# Fitting a nanobody to a YCII-related protein

Let's begin with a tryptophan. It sits on a helix of our target, a bacterial YCII-related domain-containing protein, at a site that also takes in neighbouring strands and a proline-rich loop.

Here is the target: MKYLALIYSAPDAGPQPDSPEFGPYMAVWQSITDTYTNDGVMVAGEALQPVETATSIRIRNGKTELTDGPFAETKEHLGGFYMFECDTLDDAIRYAKMIPTTEHGTVEVRPIMTFE

And here is our starting nanobody: QVQLVESGGGLVQAGDSLRLSCAASGRLSSNDLMGWFRQALGKEREFVAVIFLSSGSTYYTDSVKGRFTISRDNAKNTVYLQMNSLKPEDTAVYYCARITGSSGGGNYFHFFKFYWGQGTQVTVSS

The two are predicted to dock like this:
Amino acid sequence: MKYLALIYSAPDAGPQPDSPEFGPYMAVWQSITDTYTNDGVMVAGEALQPVETATSIRIRNGKTELTDGPFAETKEHLGGFYMFECDTLDDAIRYAKMIPTTEHGTVEVRPIMTFE
Amino acid sequence: QVQLVESGGGLVQAGDSLRLSCAASGRLSSNDLMGWFRQALGKEREFVAVIFLSSGSTYYTDSVKGRFTISRDNAKNTVYLQMNSLKPEDTAVYYCARITGSSGGGNYFHFFKFYWGQGTQVTVSS
Repeated sequence: MKYLALIYSAPDAGPQPDSPEFGPYMAVWQSITDTYTNDGVMVAGEALQPVETATSIRIRNGKTELTDGPFAETKEHLGGFYMFECDTLDDAIRYAKMIPTTEHGTVEVRPIMTFE
Repeated sequence: QVQLVESGGGLVQAGDSLRLSCAASGRLSSNDLMGWFRQALGKEREFVAVIFLSSGSTYYTDSVKGRFTISRDNAKNTVYLQMNSLKPEDTAVYYCARITGSSGGGNYFHFFKFYWGQGTQVTVSS
């Protein structure tokens, strides 16, 4: 079963680069990437550019509307994702709990639709 | 696609210096970081140093502060790790990393993705 882990954080949340917590924070990110690869659960994962680079598109009454920035105005912004392939939602949650962003933001885990 | 090639490892004595190089063969974003990690035998890979490509700001793990210096040469698309006053505990495979991450409009990141080189062995004998 494939699961999408959507990673959200506020712009000012998390360790700052000039703090003593930054090095260990980076090390955790590296460690989980190794774990996911070694366990064979990593299908994909990407970081997104800042929300200011987003373009939102909608069509209403035959008119295309383009807006700079993200669709939703929220305190926590989508920063990246992982796609896990594992047997259960409980397994997907276990891997998602390792993501450091859970300590200062939110990780949303959602099963991906299958057609088998 | 970016490929990373490390060089400059070797066998040295305690107190010696080495300079590691990491040449990137593809386009790097100004939002990327470049860094060095190391893995000693039987241990987990650990953070050593990182440089922000946007600002040139550098950060180090405590055990190497004052002894190691990360730098870059944009013209050569290359990152260096100058390692001075080497100790036996610095013995490891050193990996260059390209690090991509989301910056929520500021000075920090919400997600990191790592792309690794093949590694270069550094051995420091006592």

We number sequentially along each chain, which makes that tryptophan Trp29. Every structure and binding change here is a computed prediction rather than an observation. Each variant is built on, and compared with, the best design so far, and only improvements are carried forward.

## 1. Y59N, S102D and S103D

The binder with Y59N, S102D and S103D is predicted to be comparable to the start. In CDR2, position 59 trades packing on target Pro17 and Asp18 for a hydrogen bond to Ser19's backbone. In CDR3, position 102 lets go of target Leu48 and Gly79, while 103 stays peripheral. Gains and losses may cancel.

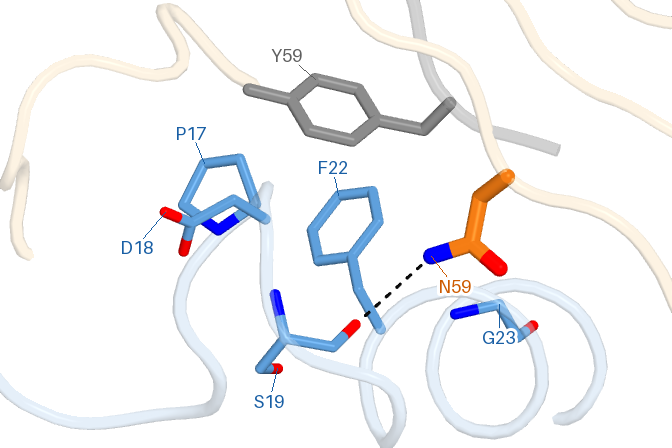
Y59N beside target Pro17, Asp18 and Ser19, with the old side chain gray, the new orange and target residues blue. Each close-up shows one of several predicted models, with close polar atoms joined by dashes; the discussion ignores those that don't recur across predictions.

## 2. Y59W

Introduced into the binder, Y59W improves predicted affinity. Tyrosine lies against target Pro17 and Asp18, whereas tryptophan spreads across Asp18, Ser19, Pro20, Phe22 and Gly23. The larger ring probably covers this loop-to-helix junction better. Binder Arg45 also gains a salt bridge to target Asp34. We keep Y59W.

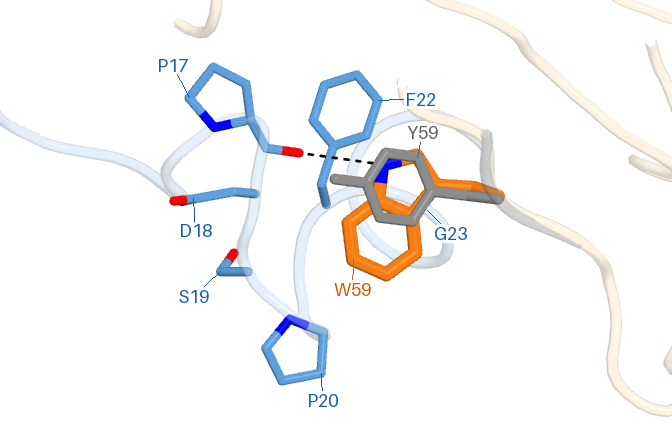
Y59W near target Asp18, Pro20 and Phe22, with the old binder laid onto the new pose.

## 3. F52D

The F52D variant's modelled affinity is lower. The CDR2 phenylalanine rests on target Pro17, while aspartate finds no steady partner. Aromatic faces pack well against proline, and a short, charged side chain is presumably a poor replacement.

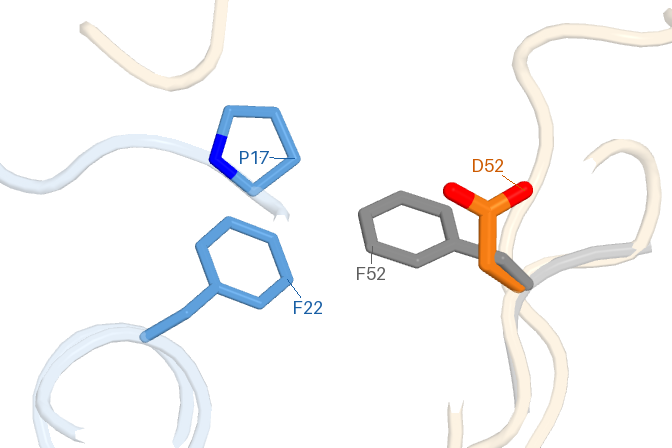
F52D beside target Pro17 and Phe22.

## 4. F111S

F111S seems to diminish predicted affinity. In CDR3, Phe111 nestles between target Trp29 and strand residues including Ile7, Ala47 and Tyr82. Serine still touches Trp29 and hydrogen-bonds to the backbone of target Gly79, but probably leaves this largely hydrophobic pocket underfilled.

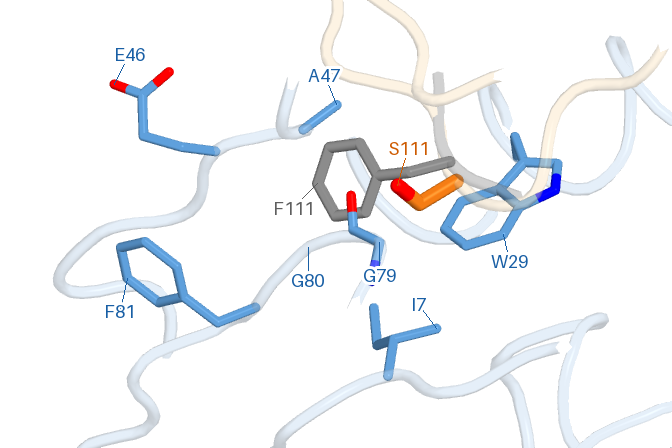
F111S among target Ile7, Trp29, Ala47 and Gly79.

## 5. F52W, I99F and F111Y

For F52W, I99F and F111Y together, computed binding is far weaker. All enlarge side chains: at target Pro17, near Met26 and in the pocket, respectively. Crowding is plausible, but no reliable bound structure emerges, and we cannot single out one substitution.

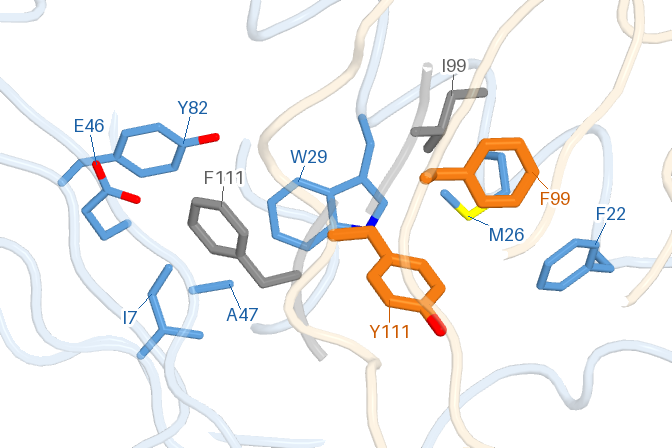
F111Y and I99F with target Ile7, Met26, Trp29 and Tyr82.

## 6. F52Y

With F52Y, we have a stronger predicted binder than the best design so far. Either ring packs against target Pro17, and the added hydroxyl shows no hydrogen bond, so these contacts don't explain the gain. F52Y joins Y59W.

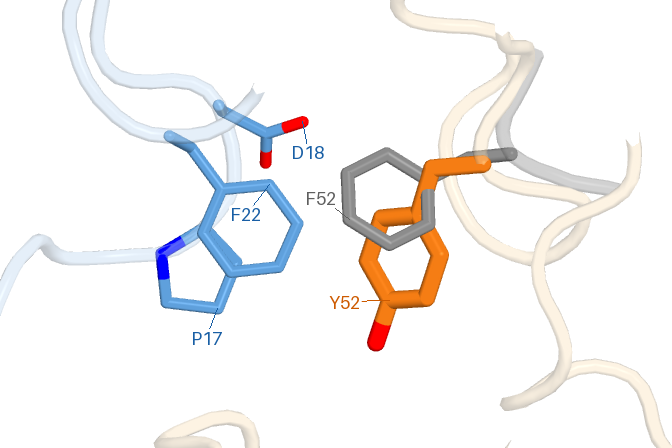
F52Y beside target Pro17, Asp18 and Phe22.

## 7. G105T

Introduced into CDR3, G105T conserves predicted affinity. Glycine only grazes target Glu52; threonine packs against target Pro11 and makes a backbone hydrogen bond with it. Binder Tyr108 loses its own Pro11 contact, perhaps offsetting that. Glycine stays.

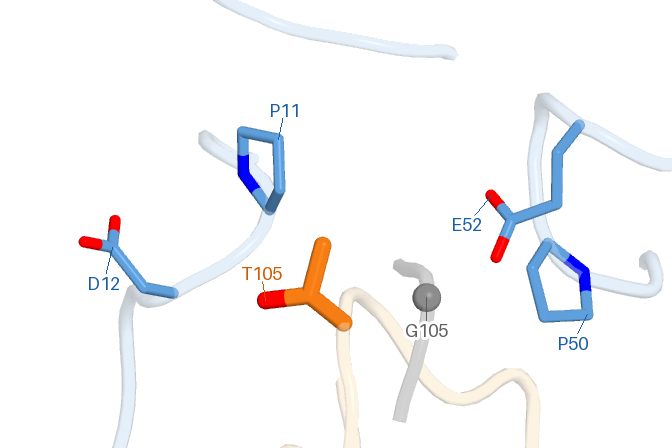
G105T with target Pro11 and Glu52.

## 8. F112M

The F112M variant's computed affinity is lower. Methionine touches the same target helix residues as this CDR3 phenylalanine: Phe22, Tyr25, Met26 and Trp29. The partners alone don't explain the drop, though a rigid ring may suit such aromatic surroundings better than a flexible chain.

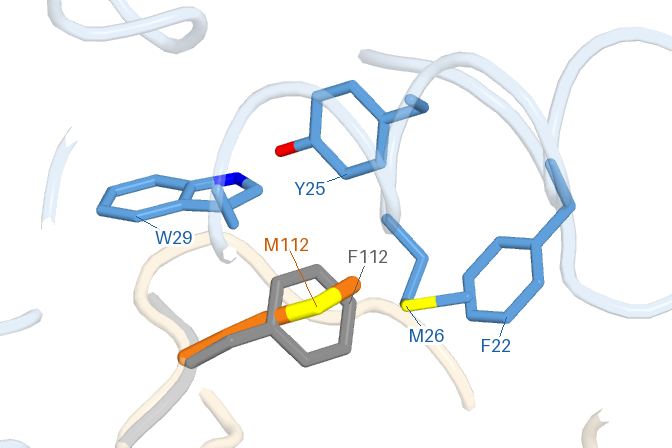
F112M against target Phe22, Tyr25, Met26 and Trp29.

## 9. F112L

F112L is predicted to diminish affinity sharply. Leucine retains target Tyr25, Met26 and Trp29 but no longer reaches Phe22. Taken with methionine, this suggests that being hydrophobic is not enough here: reach and flatness seem to matter.

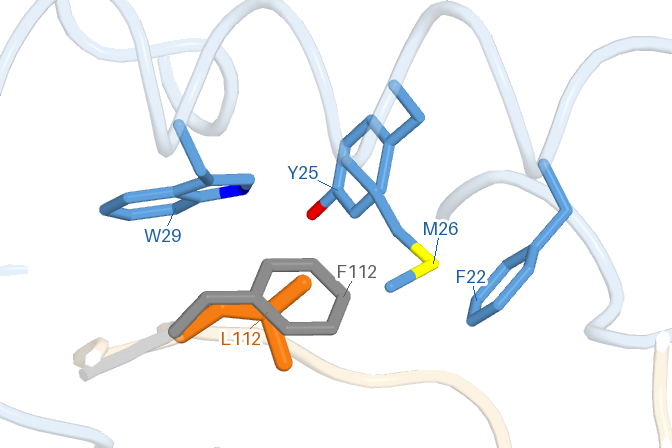
F112L against target Phe22, Tyr25, Met26 and Trp29.

## 10. Y108M

For Y108M, computed binding is essentially unaltered. In CDR3, tyrosine packs on target Pro11, Asp12 and Gln16, hydrogen-bonding to the last. Methionine gives up that bond but also reaches Gly14, Pro15 and Pro17, apparently an even trade. We don't adopt it.

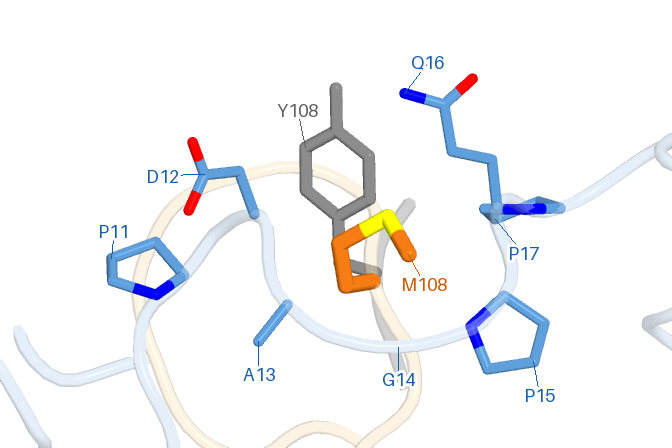
Y108M along the target loop from Pro11 to Pro17.

## 11. F114S

The binder with F114S is predicted to be far weaker. In CDR3, Phe114 lies across target Met26, Trp29 and Gln30; with serine, the nanobody cannot be placed with confidence. A small polar group presumably cannot replace that broad cover over the helix.

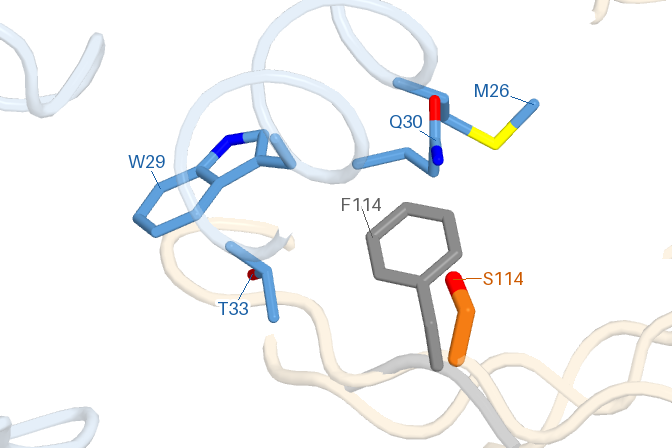
F114S beside target Met26, Trp29 and Gln30.

## 12. F111W

Introducing F111W severely compromises modelled affinity. Tryptophan keeps most of phenylalanine's pocket partners, losing target Phe81, which hardly explains so large a drop. The bigger ring may fit only with strain, so that overfilling this pocket costs more than underfilling it with serine.

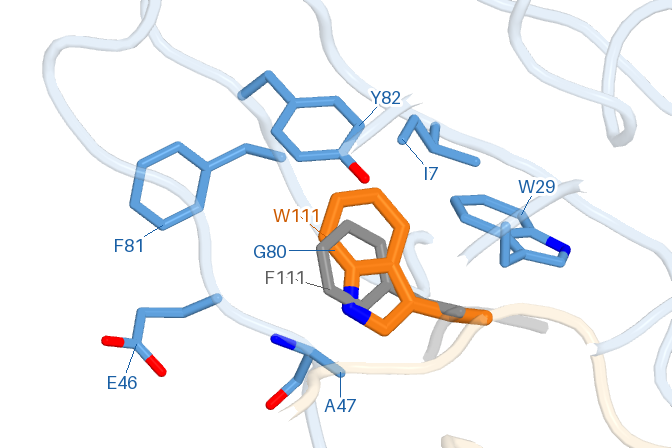
F111W among target Ile7, Trp29, Phe81 and Tyr82.

## 13. S102N, G104S and F111I

With S102N, G104S and F111I, expected affinity is lower. Binder Asn102 and Ser104 gain packing on target Pro50, and Ser104 hydrogen-bonds to target Glu52. Ile111, however, loses target Gly45, Glu46 and Phe81. Poorer pocket filling would fit what we've seen, though this variant doesn't isolate it.

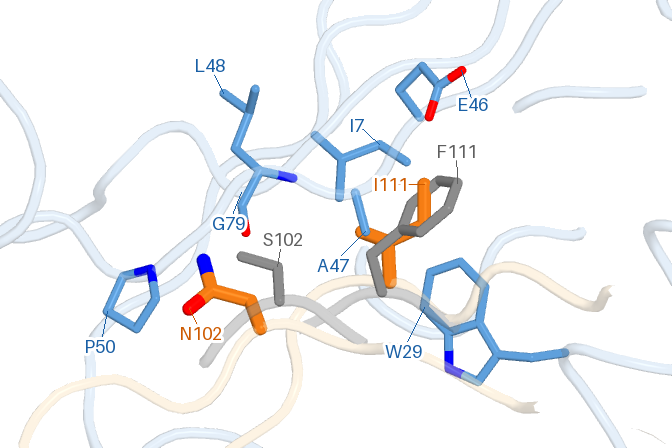
F111I and S102N with target Trp29, Glu46, Leu48 and Pro50.

## 14. W59Y

W59Y, a reversion, seems to diminish predicted affinity greatly. Tyrosine returns to target Pro17 and Asp18, giving up tryptophan's packing on Phe22 and Gly23 and moving its hydrogen bond from Ser19's backbone to Pro17's. Binder Arg45 also loses its salt bridge to target Asp34, suggesting that tryptophan helps seat the whole nanobody.

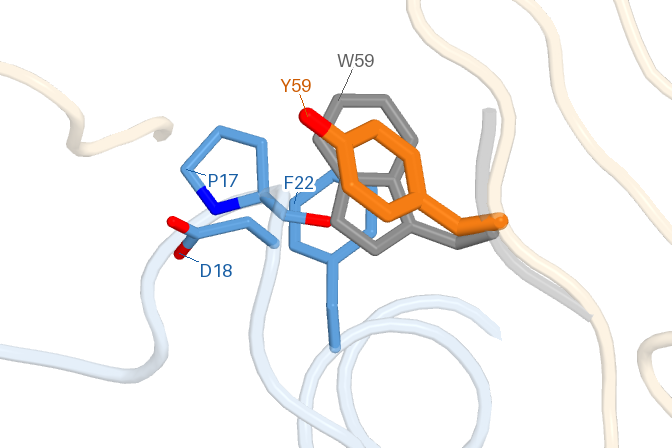
W59Y near target Pro17, Asp18 and Phe22, with the old binder laid onto the new pose.

## 15. K113R

For K113R, computed binding is weaker. Arginine preserves the CDR3 lysine's salt bridge to target Glu46, but loses the packing there and the hydrogen bond to Gly45's backbone. The charge is unchanged, so geometry probably makes the difference.

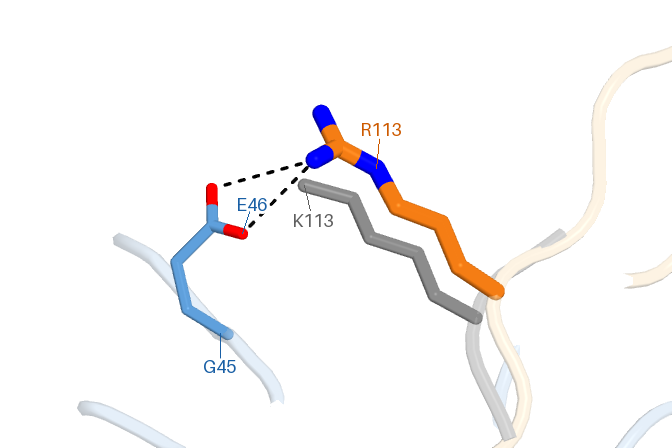
K113R beside target Gly45 and Glu46.

## 16. S55L, G105V and F114I

The binder with S55L, G105V and F114I is predicted to be far weaker, and its placement is uncertain. Binder Ser55 and Gly105 only brush the target. Losing the Phe114 ring from the target helix is therefore the natural suspect, as with F114S, but we cannot separate the substitutions.

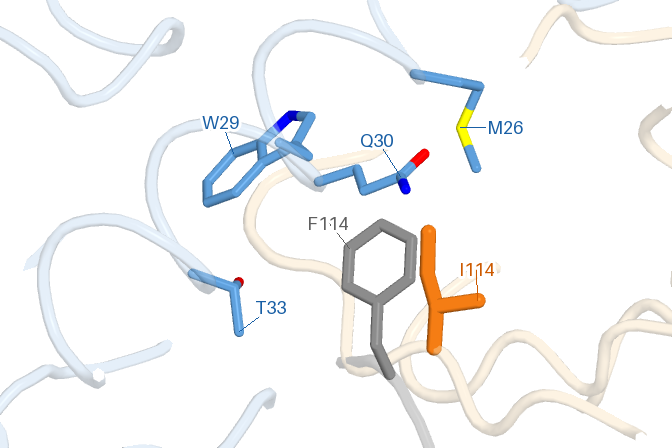
F114I beside target Met26, Trp29 and Gln30.

## 17. N31S, N107G and Y108P

Introduced together, N31S, N107G and Y108P improve predicted affinity. Position 31, in CDR1, makes no lasting contact either way, and Gly107 loosens the contact with target Pro17. Pro108 keeps packing on target Asp12 and Gln16 and adds Ala13 and Gly14, while giving up Pro11 and the Gln16 hydrogen bond. Binder His110 gains a hydrogen bond to target Pro11's backbone. Flexible glycine beside rigid proline may reshape CDR3 favorably, but the credit belongs to the set, which we keep.

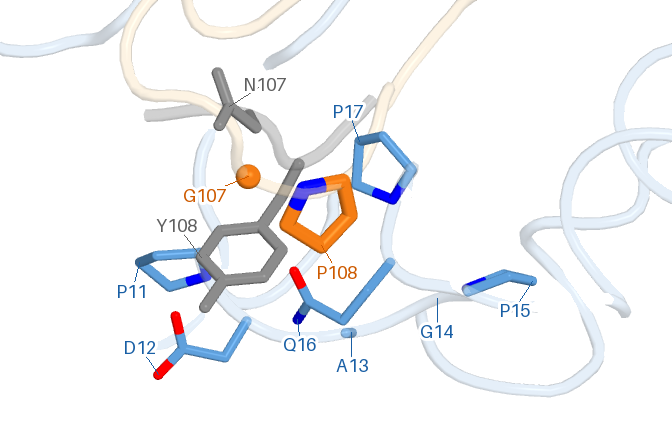
Y108P and N107G along the target loop from Pro11 to Pro17.

## What this target wants

Our best design overall carries N31S, F52Y, Y59W, N107G and Y108P, and is predicted to bind far better than the start.

Here is its sequence: QVQLVESGGGLVQAGDSLRLSCAASGRLSSSDLMGWFRQALGKEREFVAVIYLSSGSTWYTDSVKGRFTISRDNAKNTVYLQMNSLKPEDTAVYYCARITGSSGGGGPFHFFKFYWGQGTQVTVSS

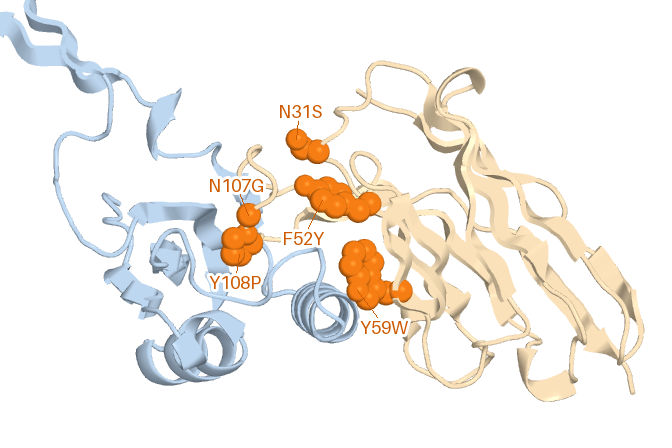
The final complex, with the target pale blue, the binder pale orange and side chains that differ from the start as orange spheres.

So what should we take away? The predictions favor a CDR3 core of phenylalanines: Phe111 in the pocket between target Trp29 and the strands, with Phe112 and Phe114 on the helix. Beside them, they prefer lysine at 113, engaging both target Glu46 and the Gly45 backbone.

In CDR2, they favor tyrosine at 52 against target Pro17, and tryptophan at 59 reaching target Phe22 and Gly23. Binder positions 105 and 108 are more forgiving, and Gly107 with Pro108 is favored as tested, alongside Ser31.

They argue against shrinking or enlarging the ring at 111, removing the rings at 112 or 114, and placing aspartate at 52 or arginine at 113. Extra contacts at the rim do not by themselves improve predicted binding, so preserve the fit of the aromatic core first.